# Swapping antibody side chains against a Methylobacterium DUF6894 protein

Target, a DUF6894 domain-containing protein from Methylobacterium: MSCYYFHFQVGSRLIRDTRGVELAEPGEIINCSEHIAVLLRRRACREPEWKEAIIHVEDKERRFSLFLPIARFAGAIPRLQA

Starting Fv, with heavy chain (HC) and light chain (LC) each numbered sequentially: VH: QVQLLQSGAELVRPGASVTLSCKASGYDFTGVFTHWVKQTPVRGLDWIGAFLAGKDAMASNQKVKGRAILTADKSSSTAYMELRSLTSEDSAVYYCTRPGKGQAFYVWGTGTTVTVSS VL: DVLMTQTPLSLPVSLGGQASISCRSSQSLLTSSGNTYLEWYLQKPGQSPKLLIYKVSNRESGVPDRFSGSGSGTDFTLKISRVETEDLGVYYCFQSSSFPFTFGGGTKLEIK

Computed backbone of the complex, before any changes:
Amino acid sequence: MSCYYFHFQVGSRLIRDTRGVELAEPGEIINCSEHIAVLLRRRACREPEWKEAIIHVEDKERRFSLFLPIARFAGAIPRLQA
Amino acid sequence: QVQLLQSGAELVRPGASVTLSCKASGYDFTGVFTHWVKQTPVRGLDWIGAFLAGKDAMASNQKVKGRAILTADKSSSTAYMELRSLTSEDSAVYYCTRPGKGQAFYVWGTGTTVTVSS
Amino acid sequence: DVLMTQTPLSLPVSLGGQASISCRSSQSLLTSSGNTYLEWYLQKPGQSPKLLIYKVSNRESGVPDRFSGSGSGTDFTLKISRVETEDLGVYYCFQSSSFPFTFGGGTKLEIK
């Protein structure tokens, strides 16, 4: 189990995730991000500055980063690895 | 036939930039991450990061961040890695590779040798 | 980072002999979902790495059955029976159970 933080970059603002999510393996990062992106796309319908929002995922030790723009979130994201 | 064909060897000066290419064929390039791996005689193999052209998603190893910029061109099915502010430590063979159903690095590119010299 | 330690660094063998390569990880590669993402690669001189074994013990298509992988947790082994000249090169273990993904330092298989 590893803790991953899902931050949101909205324009020049960074909305930090201080709680984090415990995930069983690296592939779950993609599934979790996909779920969050669906929620953020609904918010973008009401708040246009969110249309170009970016999900920034990092681990606790900040050894890894994943950047996911929500504007391109249509359909499933493939696994980063097996 | 899944193939990854990489650009030819590069000889560059310290402080310059270089862009390496990786042409994919035989699969849906936009639906699969393209990974990059660095190889040196001293350190062996190091994972750099990965890019998903269909979503503009970028994963990176923070130990090498800021020196490598991963991009892609969907229309040509080509992945790119730009190395900026080159030093002698960037002299290496760089591979692109893609995952399979249960394999992290199912198919490897041909490799590009980068030599940084004064 | 998960440290992957391979032994030996160099492994001389006779043609037709057996080889055994060890890979140890600094933490368990068993994920909470029950998967162990441990792979073995061979890089022959002048070539790109080639996948041999994935998920500890599964041979990739086209890999001869004289290659076998085993192990669990932190300890893994690649065995090669009836070594042939085509088997010579550098063997790497690799983990993708935890970010960032990491390789072992390599084991060079060479003729005595």

Every structure and binding outcome here was predicted by computer, not measured.

## Round 1: HC A57T + LC S96K

HC A57T + LC S96K ranked far lower than the starting design, which remained the incumbent. HC A57 had rested against target L68, whereas threonine met L66. LC K96 kept serine's contact with target Q81 and added a backbone hydrogen bond, but LC F101 lost touch with Q81, and LC Y37 lost its hydrogen bond to target R79. The long lysine may have crowded the target's tail, though neither swap was tested alone.

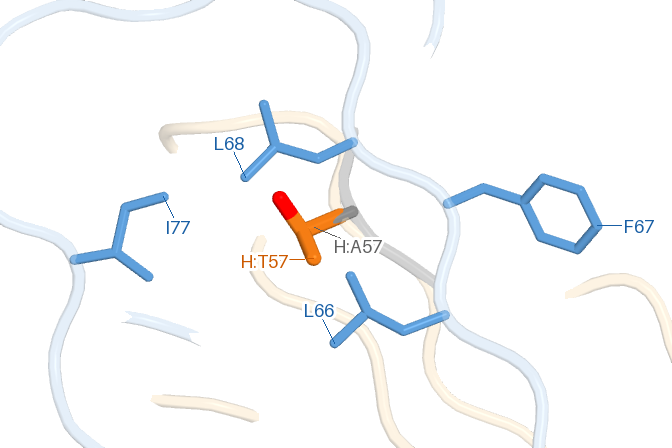
HC A57T beside target L66, F67, L68 and I77, with the old side chain gray, the new one orange and target residues blue. Each close-up shows one of several predicted models, with close polar atoms joined by dashes; the description keeps to bonds found in a majority of the models.

## Round 2: HC G54P + LC N35S

With HC G54P + LC N35S, the ranking hardly moved, and the incumbent stayed. Proline turned a glancing contact with target R72 into a backbone hydrogen bond, while the shorter LC S35 gave up a faint contact with target E25. LC S96 also stopped packing against target Q81. Small gains and losses may have cancelled.

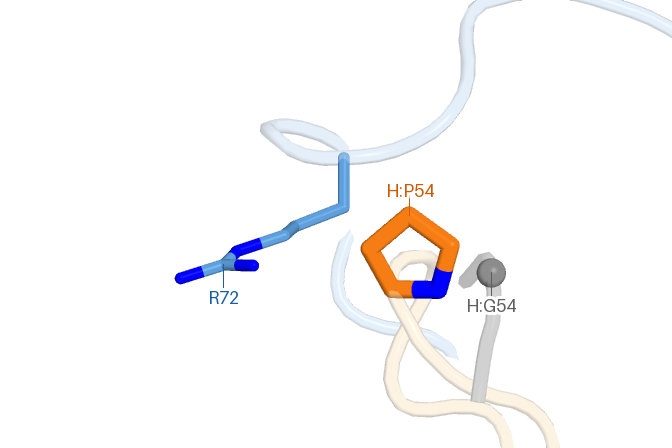
HC G54P near target R72.

## Round 3: LC T31H+F99A

LC T31H+F99A ranked far below the incumbent and was discarded. LC T31 had hydrogen-bonded to target E25, and LC F99 had nestled among target P26, I29, F64 and L80. The variant could not be placed reliably, so its contacts were unknown. Removing a ring from that hydrophobic patch was a plausible cost, although histidine may have contributed.

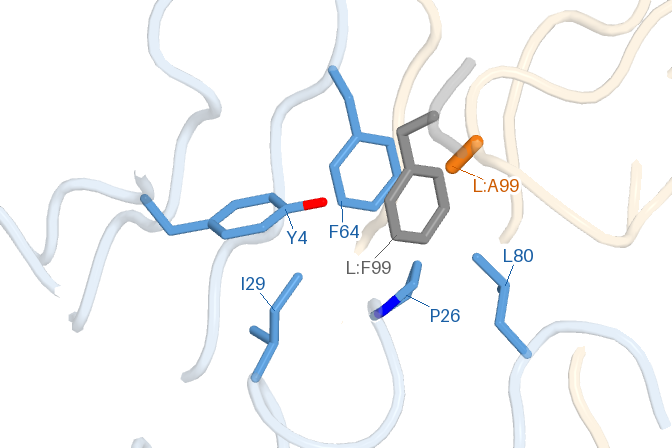
LC F99A with target Y4, P26, I29, F64 and L80.

## Round 4: HC A57V + LC F99Y

HC A57V + LC F99Y ranked about level with the incumbent and was not kept. Valine retained alanine's contact with target L68 and added L66. Tyrosine covered the same target residues as phenylalanine, suggesting that the patch accepted either aromatic ring and had little use for a hydroxyl.

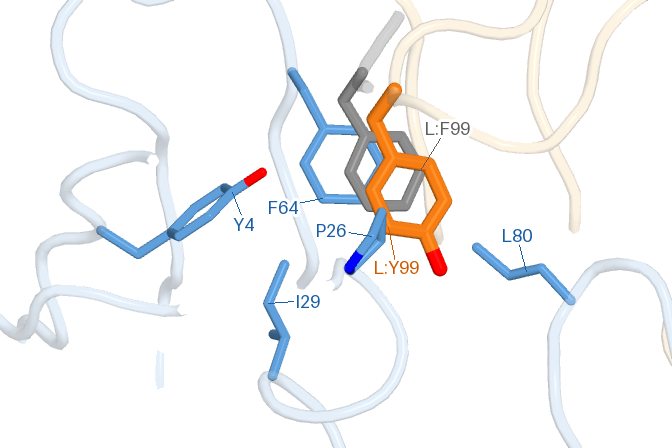
LC F99Y amid target Y4, P26, I29, F64 and L80.

## Round 5: LC S33K

The single swap LC S33K ranked higher and became the incumbent. This CDR-L1 serine had hydrogen-bonded to target E25. Lysine lay along target A24, E25 and E28 and formed a salt bridge with E28, so its reach and positive charge probably suited this acidic stretch. LC N35 gained a hydrogen bond to E25, while those from HC K55 to target A74 and from LC Y37 to target R79 disappeared.

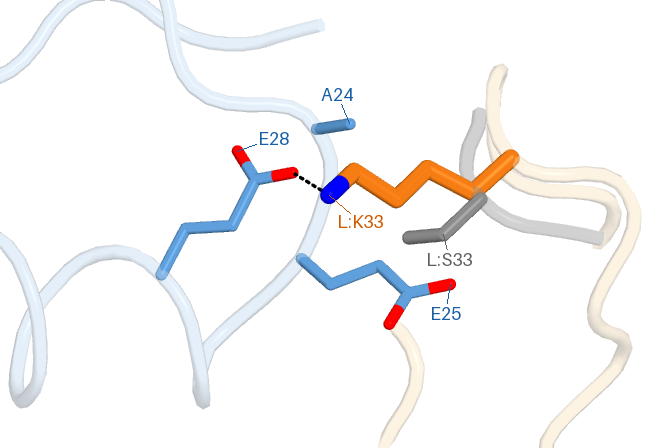
LC S33K beside target A24, E25 and E28.

## Round 6: HC F33L + LC K33H

The design carrying HC F33L + LC K33H ranked far lower and was dropped. Histidine touched the same target residues as lysine, but a hydrogen bond replaced the salt bridge to E28, consistent with a mostly uncharged ring. HC F33 only grazed target I30 in the incumbent's model, and leucine found no stable contact. The lost charge, the lost phenyl ring or both could have been responsible.

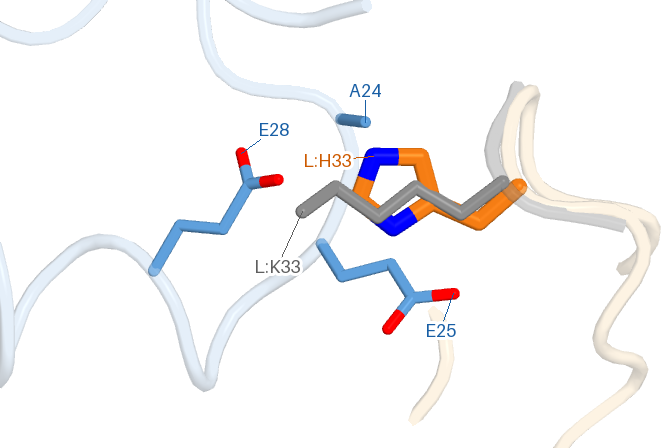
LC K33H with target A24, E25 and E28.

## Round 7: LC F101W

LC F101W left the ranking essentially unchanged, so the incumbent stood. The CDR-L3 phenylalanine had leaned on target P26, whereas tryptophan met target L80 and Q81. HC K55 regained its hydrogen bond to the backbone of target A74, and LC S32 reached target M1. The larger ring seemed to trade contacts without net benefit.

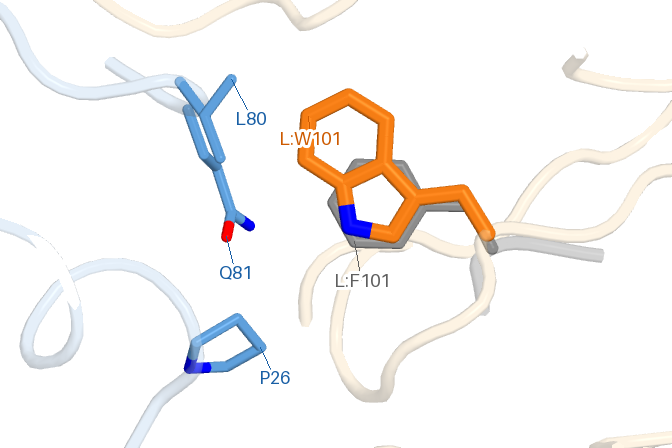
LC F101W near target P26, L80 and Q81.

## Round 8: HC K55A + LC S32R

Together, HC K55A + LC S32R ranked higher, and both joined LC S33K in the incumbent. Alanine gave up lysine's packing against target F73 and only brushed L68, P69 and R72, while nearby HC L52 gained contact with target I77. LC R32 settled against target M1, which serine had scarcely reached. The benefit may have come from this new packing or from removing a positive charge near target R72.

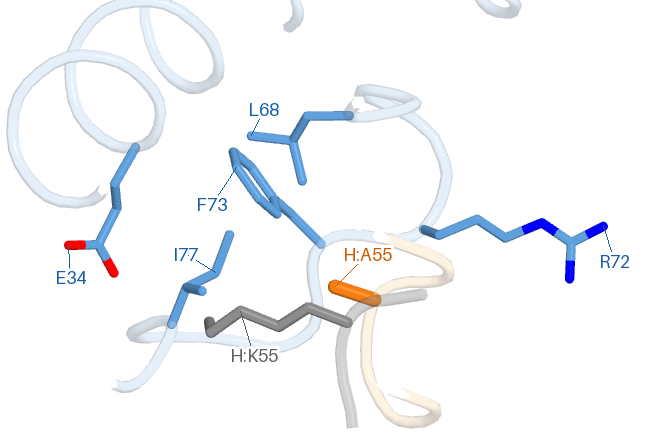
HC K55A with target E34, L68, R72, F73 and I77.

## Round 9: HC F33H + LC P100M

HC F33H + LC P100M ranked much lower, leaving the incumbent in place. HC F33 had spanned target P78, R79 and L80. Histidine hydrogen-bonded to the L80 backbone but packed against that residue alone, and HC H35 lost its own packing there. Methionine extended proline's contact with target R63 to F64, and LC D1 gained a salt bridge to R63. Thinner coverage of the target's tail, or loss of proline's rigidity in CDR-L3, may have outweighed these additions.

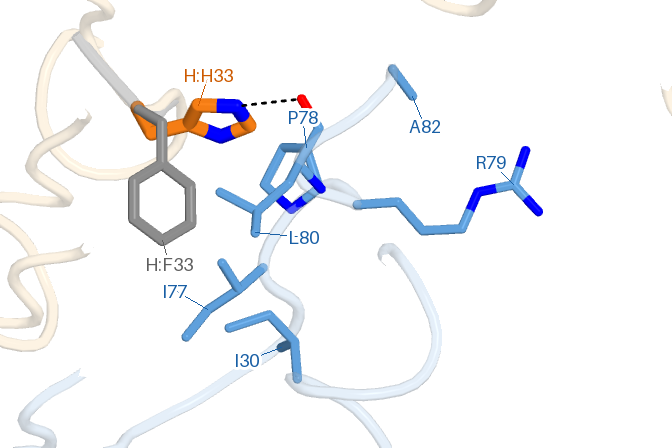
HC F33H beside target I30, I77, P78, R79, L80 and A82.

## Round 10: HC Q103G

On its own, HC Q103G ranked lower and was set aside. This CDR-H3 glutamine had only skimmed target A82, and glycine was similarly marginal near Q81 and A82. Elsewhere, despite some gains, packing was lost between HC F33 and target P78, HC H35 and target L80, and HC Q62 and target S65. Glycine's flexibility may have loosened the interface indirectly.

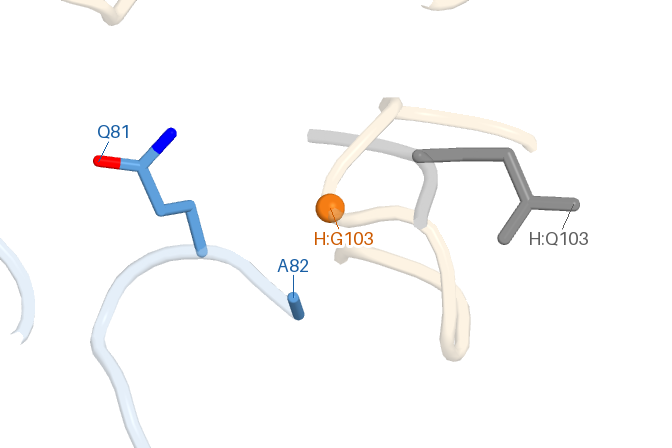
HC Q103G near target Q81 and A82.

## Round 11: HC F33W+M58N

HC F33W+M58N ranked above the incumbent and replaced it. In CDR-H1, tryptophan kept phenylalanine's packing against target P78 and L80, let go of R79, and hydrogen-bonded to the P78 backbone. HC N58 preserved methionine's backbone pairing with target F67. LC F101 shifted from target P26 to L80, and LC D1 gained a salt bridge to target R63. Tryptophan, offering both a broad ring and a hydrogen-bond donor, looked the likelier contributor, but no variant separated the swaps.

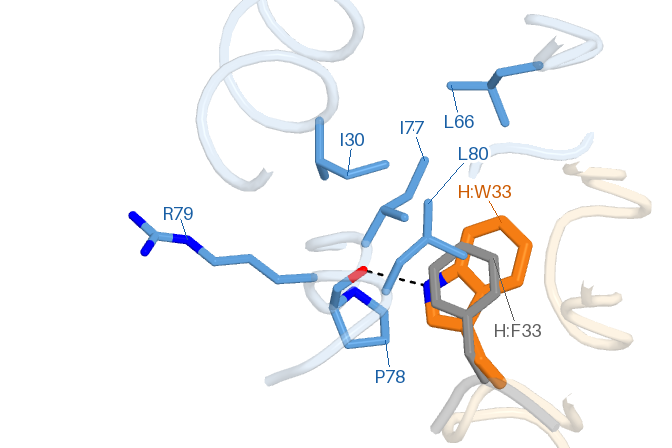
HC F33W with target I30, L66, I77, P78, R79 and L80.

## Round 12: HC G54L

HC G54L ranked roughly even with the incumbent and was not adopted. Glycine had grazed target R72, and leucine merely grazed R72 and A76, apparently burying little of its hydrophobic surface. The LC D1 salt bridge and the packing of LC Y37 against target Q81 disappeared without evident net cost.

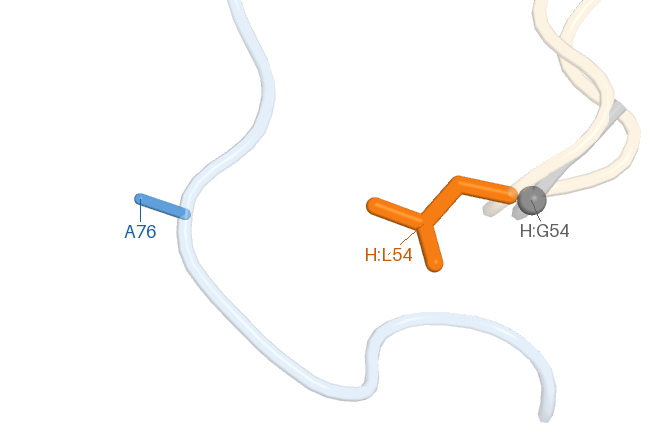
HC G54L next to target A76.

## Round 13: LC K33Y

The ranking fell far lower with LC K33Y, and lysine was retained. It had lain along target A24, E25 and E28, pairing its charge with E28. The tyrosine variant yielded no dependable binding geometry. This lone swap suggested that the site preferred a flexible cation to a neutral ring, in line with round 6. Since uncharged serine had allowed a defined interface, bulk probably mattered as well as charge.

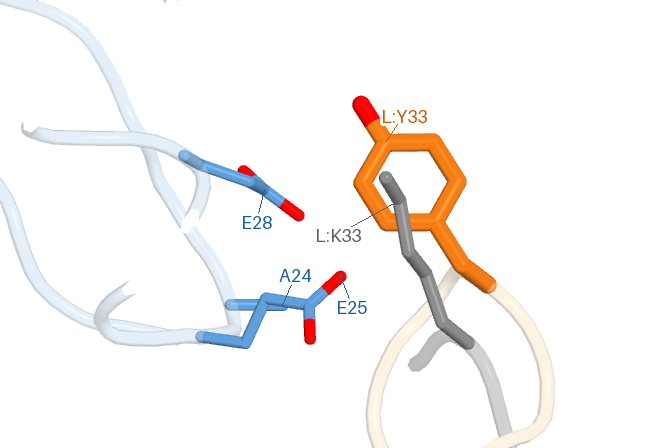
LC K33Y near target A24, E25 and E28.

## Round 14: LC R32L+Y37L

LC R32L+Y37L ranked lower, so neither swap was carried forward. LC L32 lost arginine's contact with target M1 but stayed against A24 and added a backbone hydrogen bond there. LC Y37 had hydrogen-bonded to target E25 and packed against E25 and Q81, both of which leucine hardly reached. The LC D1 salt bridge also went. Losing tyrosine's link between two target segments was one plausible cause.

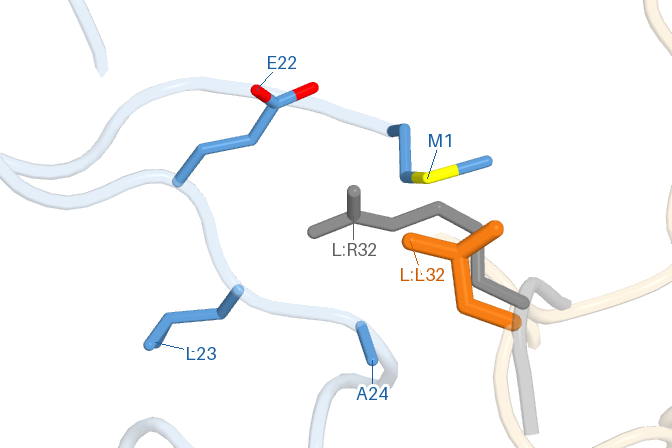
LC R32L beside target M1, E22, L23 and A24.

## Round 15: HC D56S + LC F99R

HC D56S + LC F99R ranked far lower, and the incumbent held. HC D56 had formed a salt bridge with target R72, while LC F99 had sat among target Y4, P26, I29, F64 and L80. No trustworthy arrangement emerged for the variant. Removing a charge pair and putting a charge into a hydrophobic patch could each have hurt.

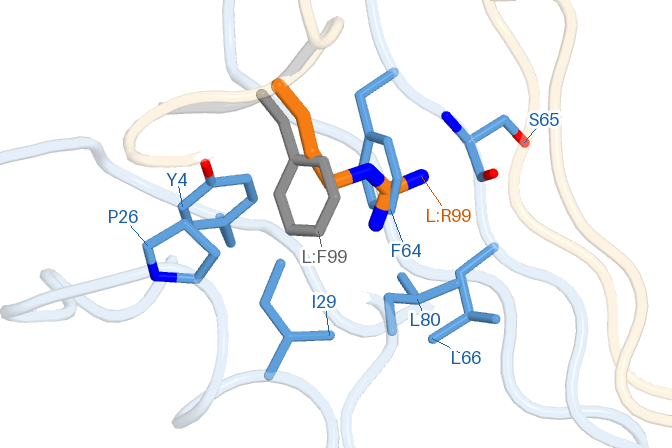
LC F99R, laid onto the earlier design's pose, with target Y4, P26, I29, F64, S65, L66 and L80.

## The design with HC F33W+K55A+M58N and LC S32R+S33K

The incumbent from round 11 was the best overall. It ranked far higher than the start, and its interface was predicted with confidence.

Final sequence: VH: QVQLLQSGAELVRPGASVTLSCKASGYDFTGVWTHWVKQTPVRGLDWIGAFLAGADANASNQKVKGRAILTADKSSSTAYMELRSLTSEDSAVYYCTRPGKGQAFYVWGTGTTVTVSS VL: DVLMTQTPLSLPVSLGGQASISCRSSQSLLTRKGNTYLEWYLQKPGQSPKLLIYKVSNRESGVPDRFSGSGSGTDFTLKISRVETEDLGVYYCFQSSSFPFTFGGGTKLEIK

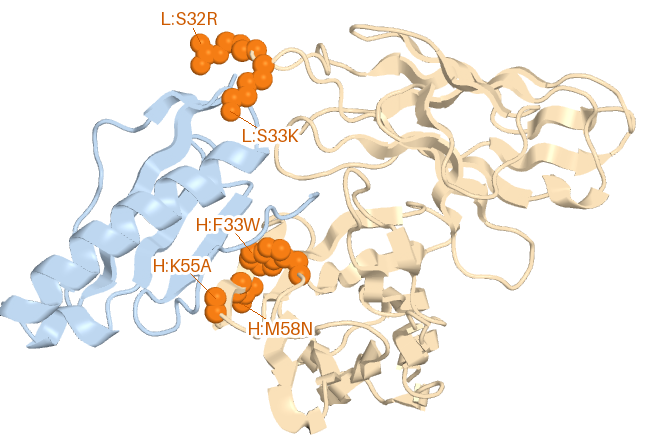
The whole final complex, with the target pale blue, the binder pale orange and side chains that differ from the start as orange spheres.

## What the predictions favored

At the target's acidic E25 and E28, the predictions favored a long, positive side chain at LC 33, with hydrogen-bonding partners at LC T31, N35 and Y37. The hydrophobic patch around target F64 appeared to need an aromatic ring at LC 99, either phenylalanine or tyrosine. Along target P78 to L80, the best design offered tryptophan at HC 33 and histidine at HC 35, each combining packing with a hydrogen bond to the target's backbone. It also kept acidic HC D56 opposite target R72, and backbone pairing from HC 58 and 60 to target F67 and S65.

The clearest things to avoid were tyrosine at LC 33 and glycine at HC 103, each tested alone. Paired swaps argued more tentatively against alanine or arginine at LC 99, leucine or histidine at HC 33, histidine at LC 33, leucine at LC 37 and lysine at LC 96. Extra bulk at HC 54 or LC 101 brought no predicted gain in binding.